Side-chain swaps in a minibinder for a bacterial response regulator domain

The target was a response regulatory domain-containing protein from Pseudomonadota. Its binding site was a largely hydrophobic helix face, bordered by loops and acidic side chains.

Target sequence: MATSQTFLIIEDEPLIAMMLEDFLEALGHRVAGTADTVSDAMSQVDGATFDAAILDVHLRGEACWPVADALADAGRPFLLATGGVVGETPMAHRAAPVLAKPFTIDSVERALNQLRQHQPGEG

Starting minibinder, 87 residues: SSPAEEARARRDRRLRKLVAGHPDPAGVIEEFKEWLAAYTDPRNRRFWIRFLIKVVKRELVVFRGDPRYRRLRRQLRRYLRELRAAL

Predicted starting complex, target first:
């Protein structure tokens, strides 16, 4: 049974962030917040205000990996959003589901299903 | 506020931020055109045209009735017609 979850969107392009928010809501989820820099993302990762994250591989030309490390350390599942090849993904994060741009509602749903399969406490 | 009201407020703030990123508010339309030009595959391009139609329609709501944005609204309505014709 699908359970509504709350997402943190980490994405620096406003159009992409808006599209992701629309798709999440269409799939029955909510958005806890958005971050468009690595610094802002790091400050928002702490706490229990979101269930999972969508993390853009590059934020303003910087790689997302410190944010991915923080999410993993906080026990928050996440998927990686990318506009290109992700062949440089650190070993620690290679199992994270990948969502290739441009997204469709079907591709977002598939990525969310993959993410749900790896979450503890799945009911 | 309800969760639906909060989500709408967040989207409206993002749309205002997008416009505010341009010295001339109508410059947002040139940004949309540049964005769309990067997608040359017909299926991807059609998908983004449909998405931009939704964005433009929402911007017309966000800036409705504000005299500071009368020119932006006229240009958005023109661009909306162009997007629909390109489907």
């Amino acid at each position: 049974m699908a359970t509504s979850q709350t997402f943190l969107i980490i994405e620096d392009e406003p159009l992409i962030a808006m599209m992701l928010e629309d798709f999440l809501e269409a799939l029955g989820h909510r958005v806890a917040g958005t971050a468009d820099t690595v610094s802002d993302a790091m400050s928002q990762v702490d706490g229990a205000t979101f269930d999972a994250a969508i993390l853009d591989v590059h934020l303003r030309g910087e790689a997302c990996w410190p944010v991915a490390d923080a999410l993993a350390d906080a026990g928050r599942p996440f998927l990686l959003a990318t506009g290109g090849v992700v062949g440089e993904t650190p070993m620690a994060h290679r199992a994270a589901p990948v969502l290739a741009k441009p997204f469709t509602i079907d591709s977002v749903e598939r990525a969310l299903n993959q993410l749900r399969q790896h979450q503890p406490g799945e009911g | 506020s309800s969760p639906a009201e909060e989500a709408r407020a967040r989207r409206d703030r993002r749309l205002r931020k997008l416009v505010a990123g341009h010295p001339d508010p109508a410059g947002v339309i040139e940004e949309f055109k540049e964005w769309l030009a990067a997608y040359t595959d017909p299926r991807n391009r059609r998908f983004w045209i449909r998405f931009l139609i939704k964005v433009v329609k929402r911007e017309l709501v966000v800036f409705r009735g504000d005299p500071r944005y009368r020119r932006l609204r006229r240009q958005l309505r023109r661009y909306l017609r162009e997007l629909r014709a390109a489907l």

At the outset, three binder helices gathered around the target's Leu15, Met18 and Met19, while basic side chains paired with its Glu21, Asp22 and Asp36. All structures and outcomes here were computed, not measured. Each step made one or two swaps in the current lead, the best design so far, and was judged against it.

Step 1 was Trp35Leu, and the predicted grip on the target tightened greatly. On binder helix 2, the tryptophan had rested against target Glu13, Leu15 and Ile16, whereas leucine met Met19. Binder Glu31 also reached target Leu15, and binder Arg43 formed a salt bridge with target Asp106. Removing the bulky ring may have let the binder settle better. This variant became the current lead.

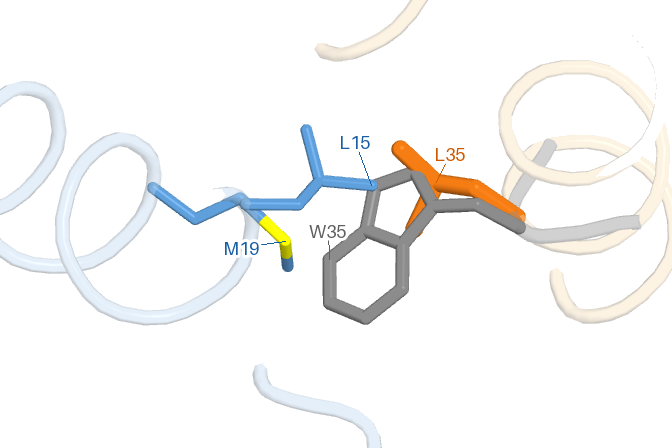
Trp35Leu near target Leu15 and Met19, with the old binder overlaid on the new pose, the old side chain gray, the new one orange and target residues blue. In every panel, a dashed line is a polar contact in that particular model; some don't hold up in repeat predictions, and the text doesn't count them.

My read on step 2, Leu18Tyr + Phe51Gln, was a large loss in predicted affinity. Phe51, on binder helix 3, had covered target Leu15, Met18, Met19 and Asp22, but glutamine kept only Met19. The tyrosine on helix 1 widened its contacts, yet the pose shifted and binder Lys17 lost its salt bridge to target Asp36. Putting a polar amide on that greasy patch was a plausible cost.

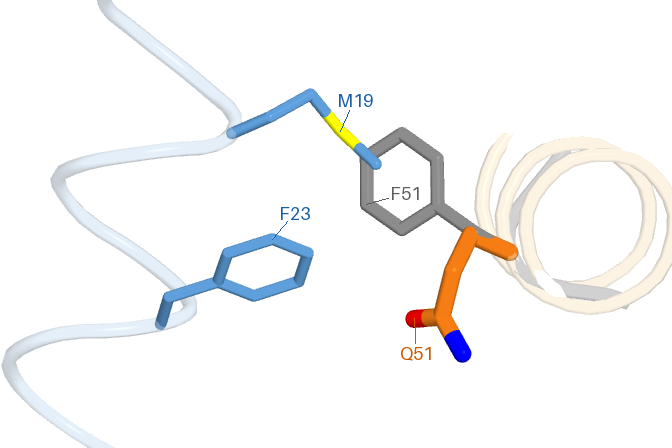
Phe51Gln beside target Met19 and Phe23, with the old binder overlaid on the new pose.

In step 3, Leu35Glu + Asn44Asp, the modelled interaction was preserved. Binder position 35 traded target Met19 for Leu15 and sat near the similarly charged Glu13, while position 44 stayed against target Thr104. That tolerance suggested the first step owed more to removing tryptophan than to adding leucine. Neither swap was kept.

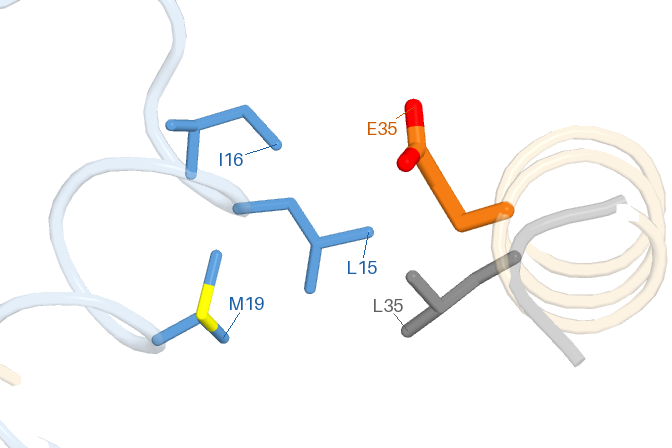
Leu35Glu with target Leu15, Ile16 and Met19.

With Arg10Asn + Glu31Tyr in step 4, the computed grip loosened sharply. Arg10, on binder helix 1, had paired with target Glu21, hydrogen-bonded to the Val31 backbone and leaned on Gly33. The shorter, neutral asparagine held no lasting contact. The tyrosine, like the glutamate before it, lay against target Leu15.

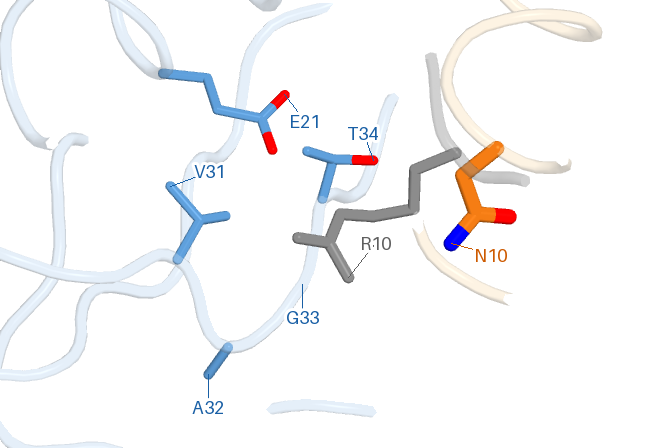
Arg10Asn facing target Glu21 and Val31 through Thr34.

I read step 5, Leu15Ile + Gly21Gln, as a gain in predicted affinity. Isoleucine kept the contact with target Met18, and glutamine reached target Pro14, where glycine had offered nothing steady. Elsewhere on helix 1, binder Arg11 engaged target Met18 and Asp22, although binder Arg14 lost its bridge to target Glu21. Either swap could have been responsible, and both were carried forward.

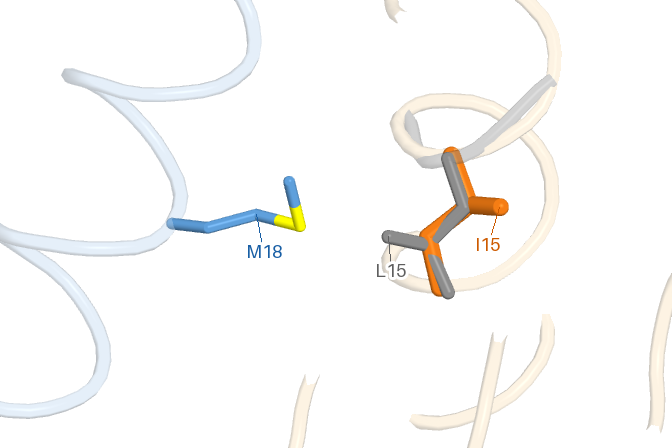
Leu15Ile next to target Met18.

In step 6, Phe47Leu + Lys54Tyr, the predicted interaction was greatly weakened. Binder Phe47 had nestled against target Phe23, Ala26 and Ile105, whereas leucine met only Thr104. Tyrosine merely grazed target Asp22, the lysine's former salt-bridge partner. Helix 3 thus gave up hydrophobic packing and a charge pair together.

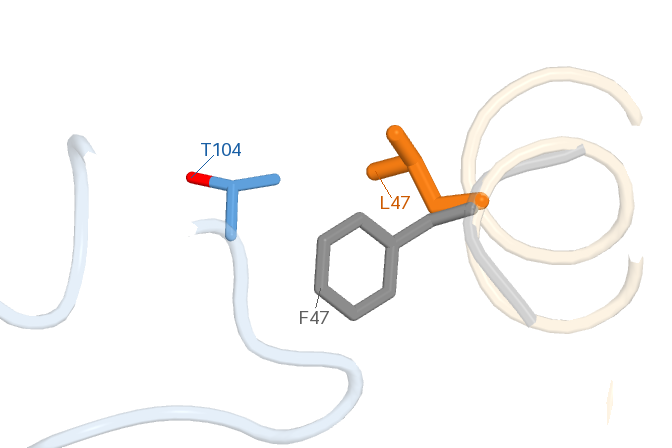
Phe47Leu near target Thr104, with the old binder overlaid on the new pose.

Step 7 brought Arg10Val + Leu18Ile, and the modelled grip became far looser. Valine lost the arginine's hold on target Glu21 and the stretch from Val31 to Thr34, while isoleucine kept target Pro14 and added Leu15. Together with step 4, this pointed to binder Arg10 as an anchor, though neither step changed it alone.

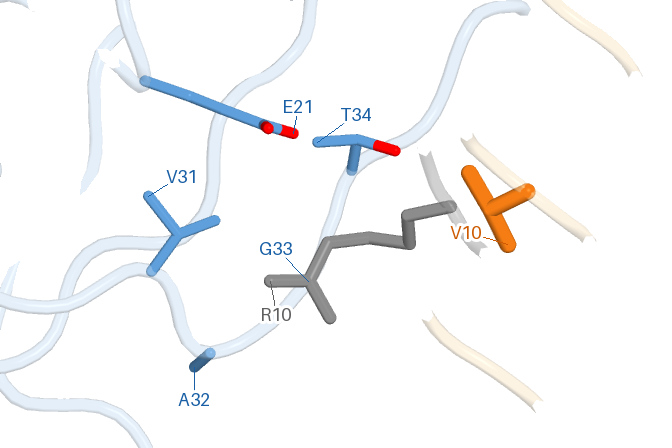
Arg10Val facing target Glu21 and Val31 through Thr34.

For step 8, Lys17Arg + Trp48Ala, my read was no real difference in predicted affinity. Arginine maintained the salt bridge to target Asp36. Binder Trp48 had lain against target Met19 and Phe23, and alanine only brushed Met19, so the large ring appeared dispensable. The current lead stayed unchanged.

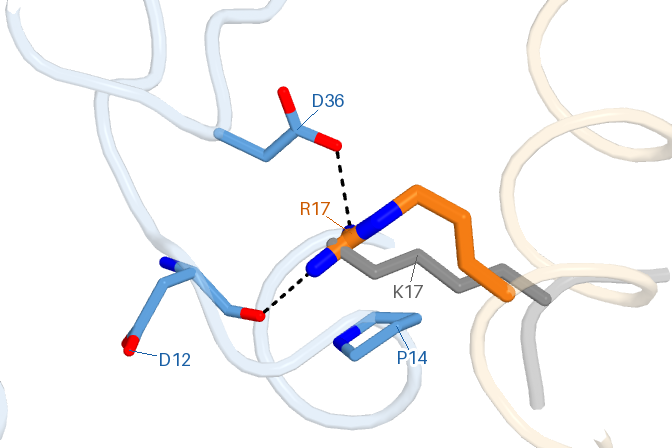
Lys17Arg among target Asp12, Pro14 and Asp36.

In step 9, Glu31Phe + Lys54Ala, the computed interaction was weakened. Phenylalanine kept the existing contact with target Leu15, but alanine could not replace the lysine's pairing with target Asp22. That lost bridge seemed a likely cause, although binder Arg10 also slipped off target Val31 and Gly33.

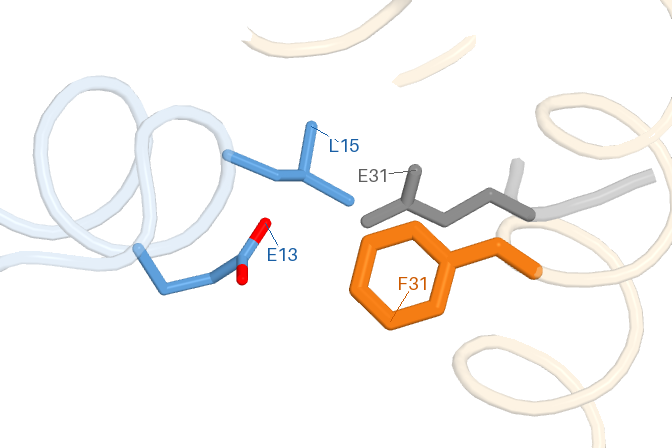
Glu31Phe beside target Glu13 and Leu15.

The predicted grip of the step 10 variant, Glu31Val + Phe47Trp, loosened. Valine scarcely reached target Leu15, and tryptophan retained target Phe23 and Ile105 but lost Ala26. The valine may have been too short, or the larger ring a poorer fit.

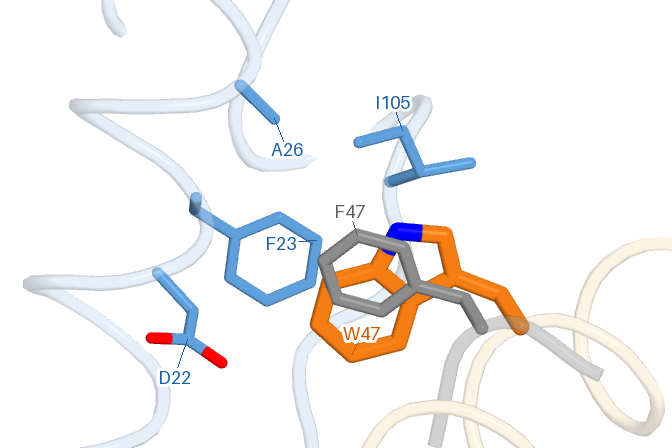
Phe47Trp with target Asp22, Phe23, Ala26 and Ile105.

My read on step 11, Ile15Trp + Gln21Glu, was a steep fall in predicted affinity. The old side chains had touched target Met18 and Pro14, respectively. The variant could not be placed reliably on the target, so there were no new contacts to explain the result.

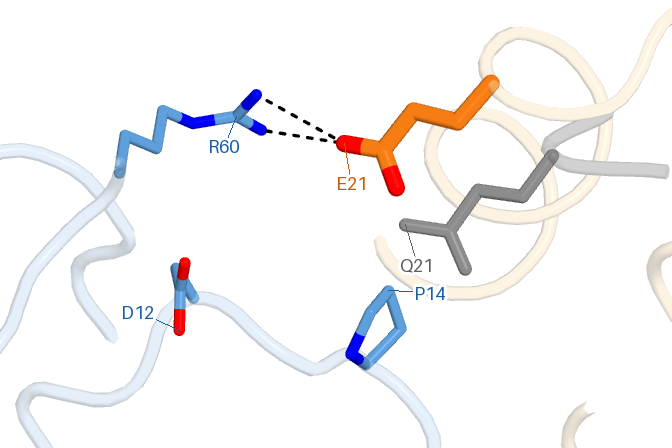
Gln21Glu with target Asp12, Pro14 and Arg60.

In step 12, Phe51Leu, the modelled interaction was severely weakened. Leucine kept target Asp22 but lost Leu15, Met18 and Met19. As a lone swap, it suggested that hydrophobicity was not enough here, and that the patch needed the ring's reach and broad face.

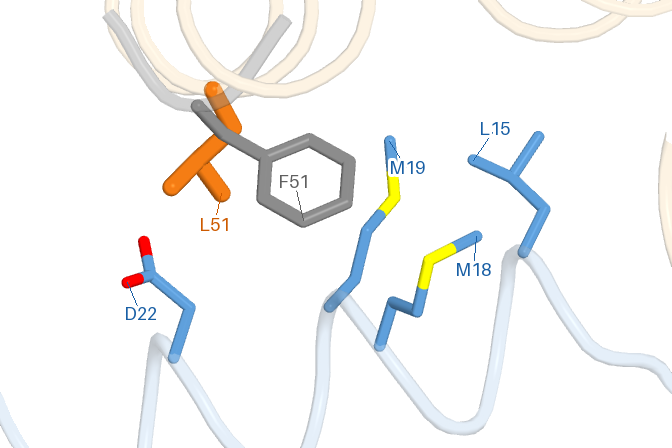
Phe51Leu facing target Leu15, Met18, Met19 and Asp22.

With Phe51Ile in step 13, the computed grip loosened. Isoleucine likewise retained only target Asp22, supporting the case for the ring. The contacts did not explain why it cost less than leucine.

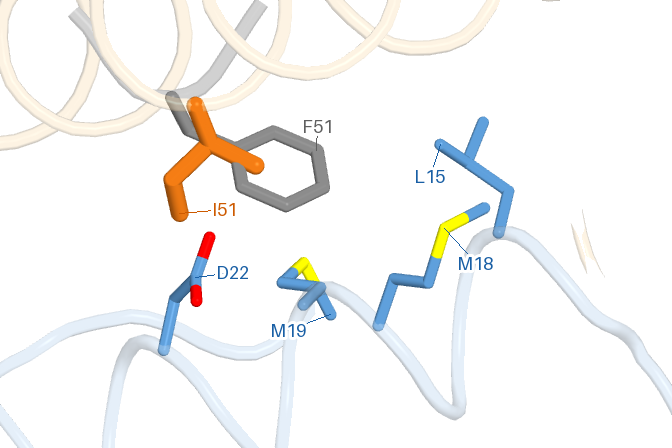
Phe51Ile facing target Leu15, Met18, Met19 and Asp22.

I read step 14, Arg14Leu + Trp48Ala, as a rise in predicted affinity. Leucine gave up the arginine's hydrogen bond to target Thr34 but still covered Pro14, Ala17 and Met18, a nonpolar surface suited to it. Binder Arg11 gained a hydrogen bond to the target's Met18 backbone, while the alanine only skimmed target Met19. Since Trp48Ala had been part of a neutral pair in step 8, Arg14Leu was the likelier contributor, though it was never tested alone. Both joined the current lead.

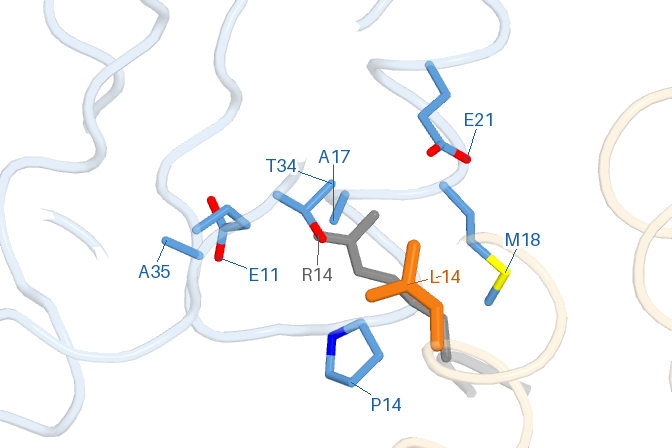
Arg14Leu among target residues including Pro14, Ala17, Met18 and Thr34.

In step 15, Leu14Val + Leu18Ala, the predicted interaction was weakened. Valine no longer reached target Ala17, and alanine kept target Pro14 but lost Leu15. Shortening both side chains probably left helix 1 less snugly seated.

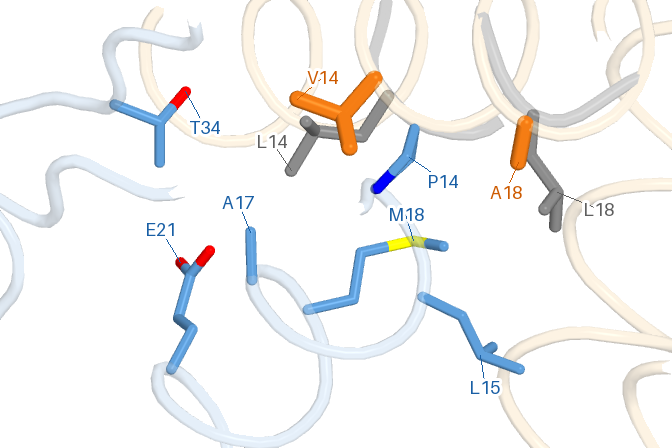
Leu14Val + Leu18Ala near target Pro14, Leu15, Ala17 and Met18.

With Arg11Met + Phe47Ile in step 16, the modelled grip neither tightened nor loosened. Methionine stayed on target Met18 without the arginine's bridges to Glu21 and Asp22. Isoleucine kept target Phe23 and exchanged Asp22 for Ile105. Either those bridges mattered little or the swaps offset each other, and neither swap was adopted.

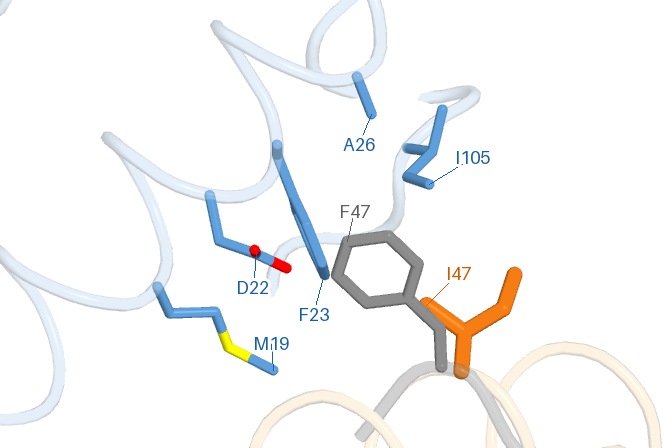
Phe47Ile with target Met19, Asp22, Phe23, Ala26 and Ile105.

The best design overall came from step 14 and carried Arg14Leu + Leu15Ile + Gly21Gln + Trp35Leu + Trp48Ala. It was predicted to bind far better than the start, with a confidently modelled interface.

Final sequence: SSPAEEARARRDRLIRKLVAQHPDPAGVIEEFKELLAAYTDPRNRRFAIRFLIKVVKRELVVFRGDPRYRRLRRQLRRYLRELRAAL

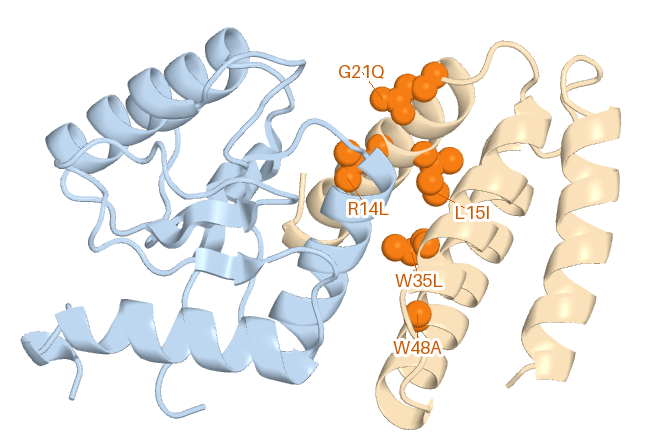
The whole final complex, with the target pale blue, the binder pale orange and side chains that differ from the start as orange spheres.

For this target, the predictions favored close hydrophobic cover of its Pro14, Leu15, Met18 and Met19. On the binder, phenylalanine at 51 had the clearest support, while paired swaps suggested leucines at 14 and 18, isoleucine at 15 and glutamine at 21. Around the acidic rim, the favored designs kept long, positive side chains: binder Arg10 for target Glu21 and the nearby backbone, binder Lys54 for target Asp22, and lysine or arginine at binder position 17 for target Asp36. They also kept a hydrophobic residue, phenylalanine or possibly isoleucine, at binder position 47 against target Phe23.

The predictions argued against tryptophan at binder position 35, smaller or polar residues at 51, trimming 14 and 18 together, and combining tryptophan at 15 with glutamate at 21. Every variant that gave up the binder's Arg10 or Lys54 was also predicted to bind more weakly.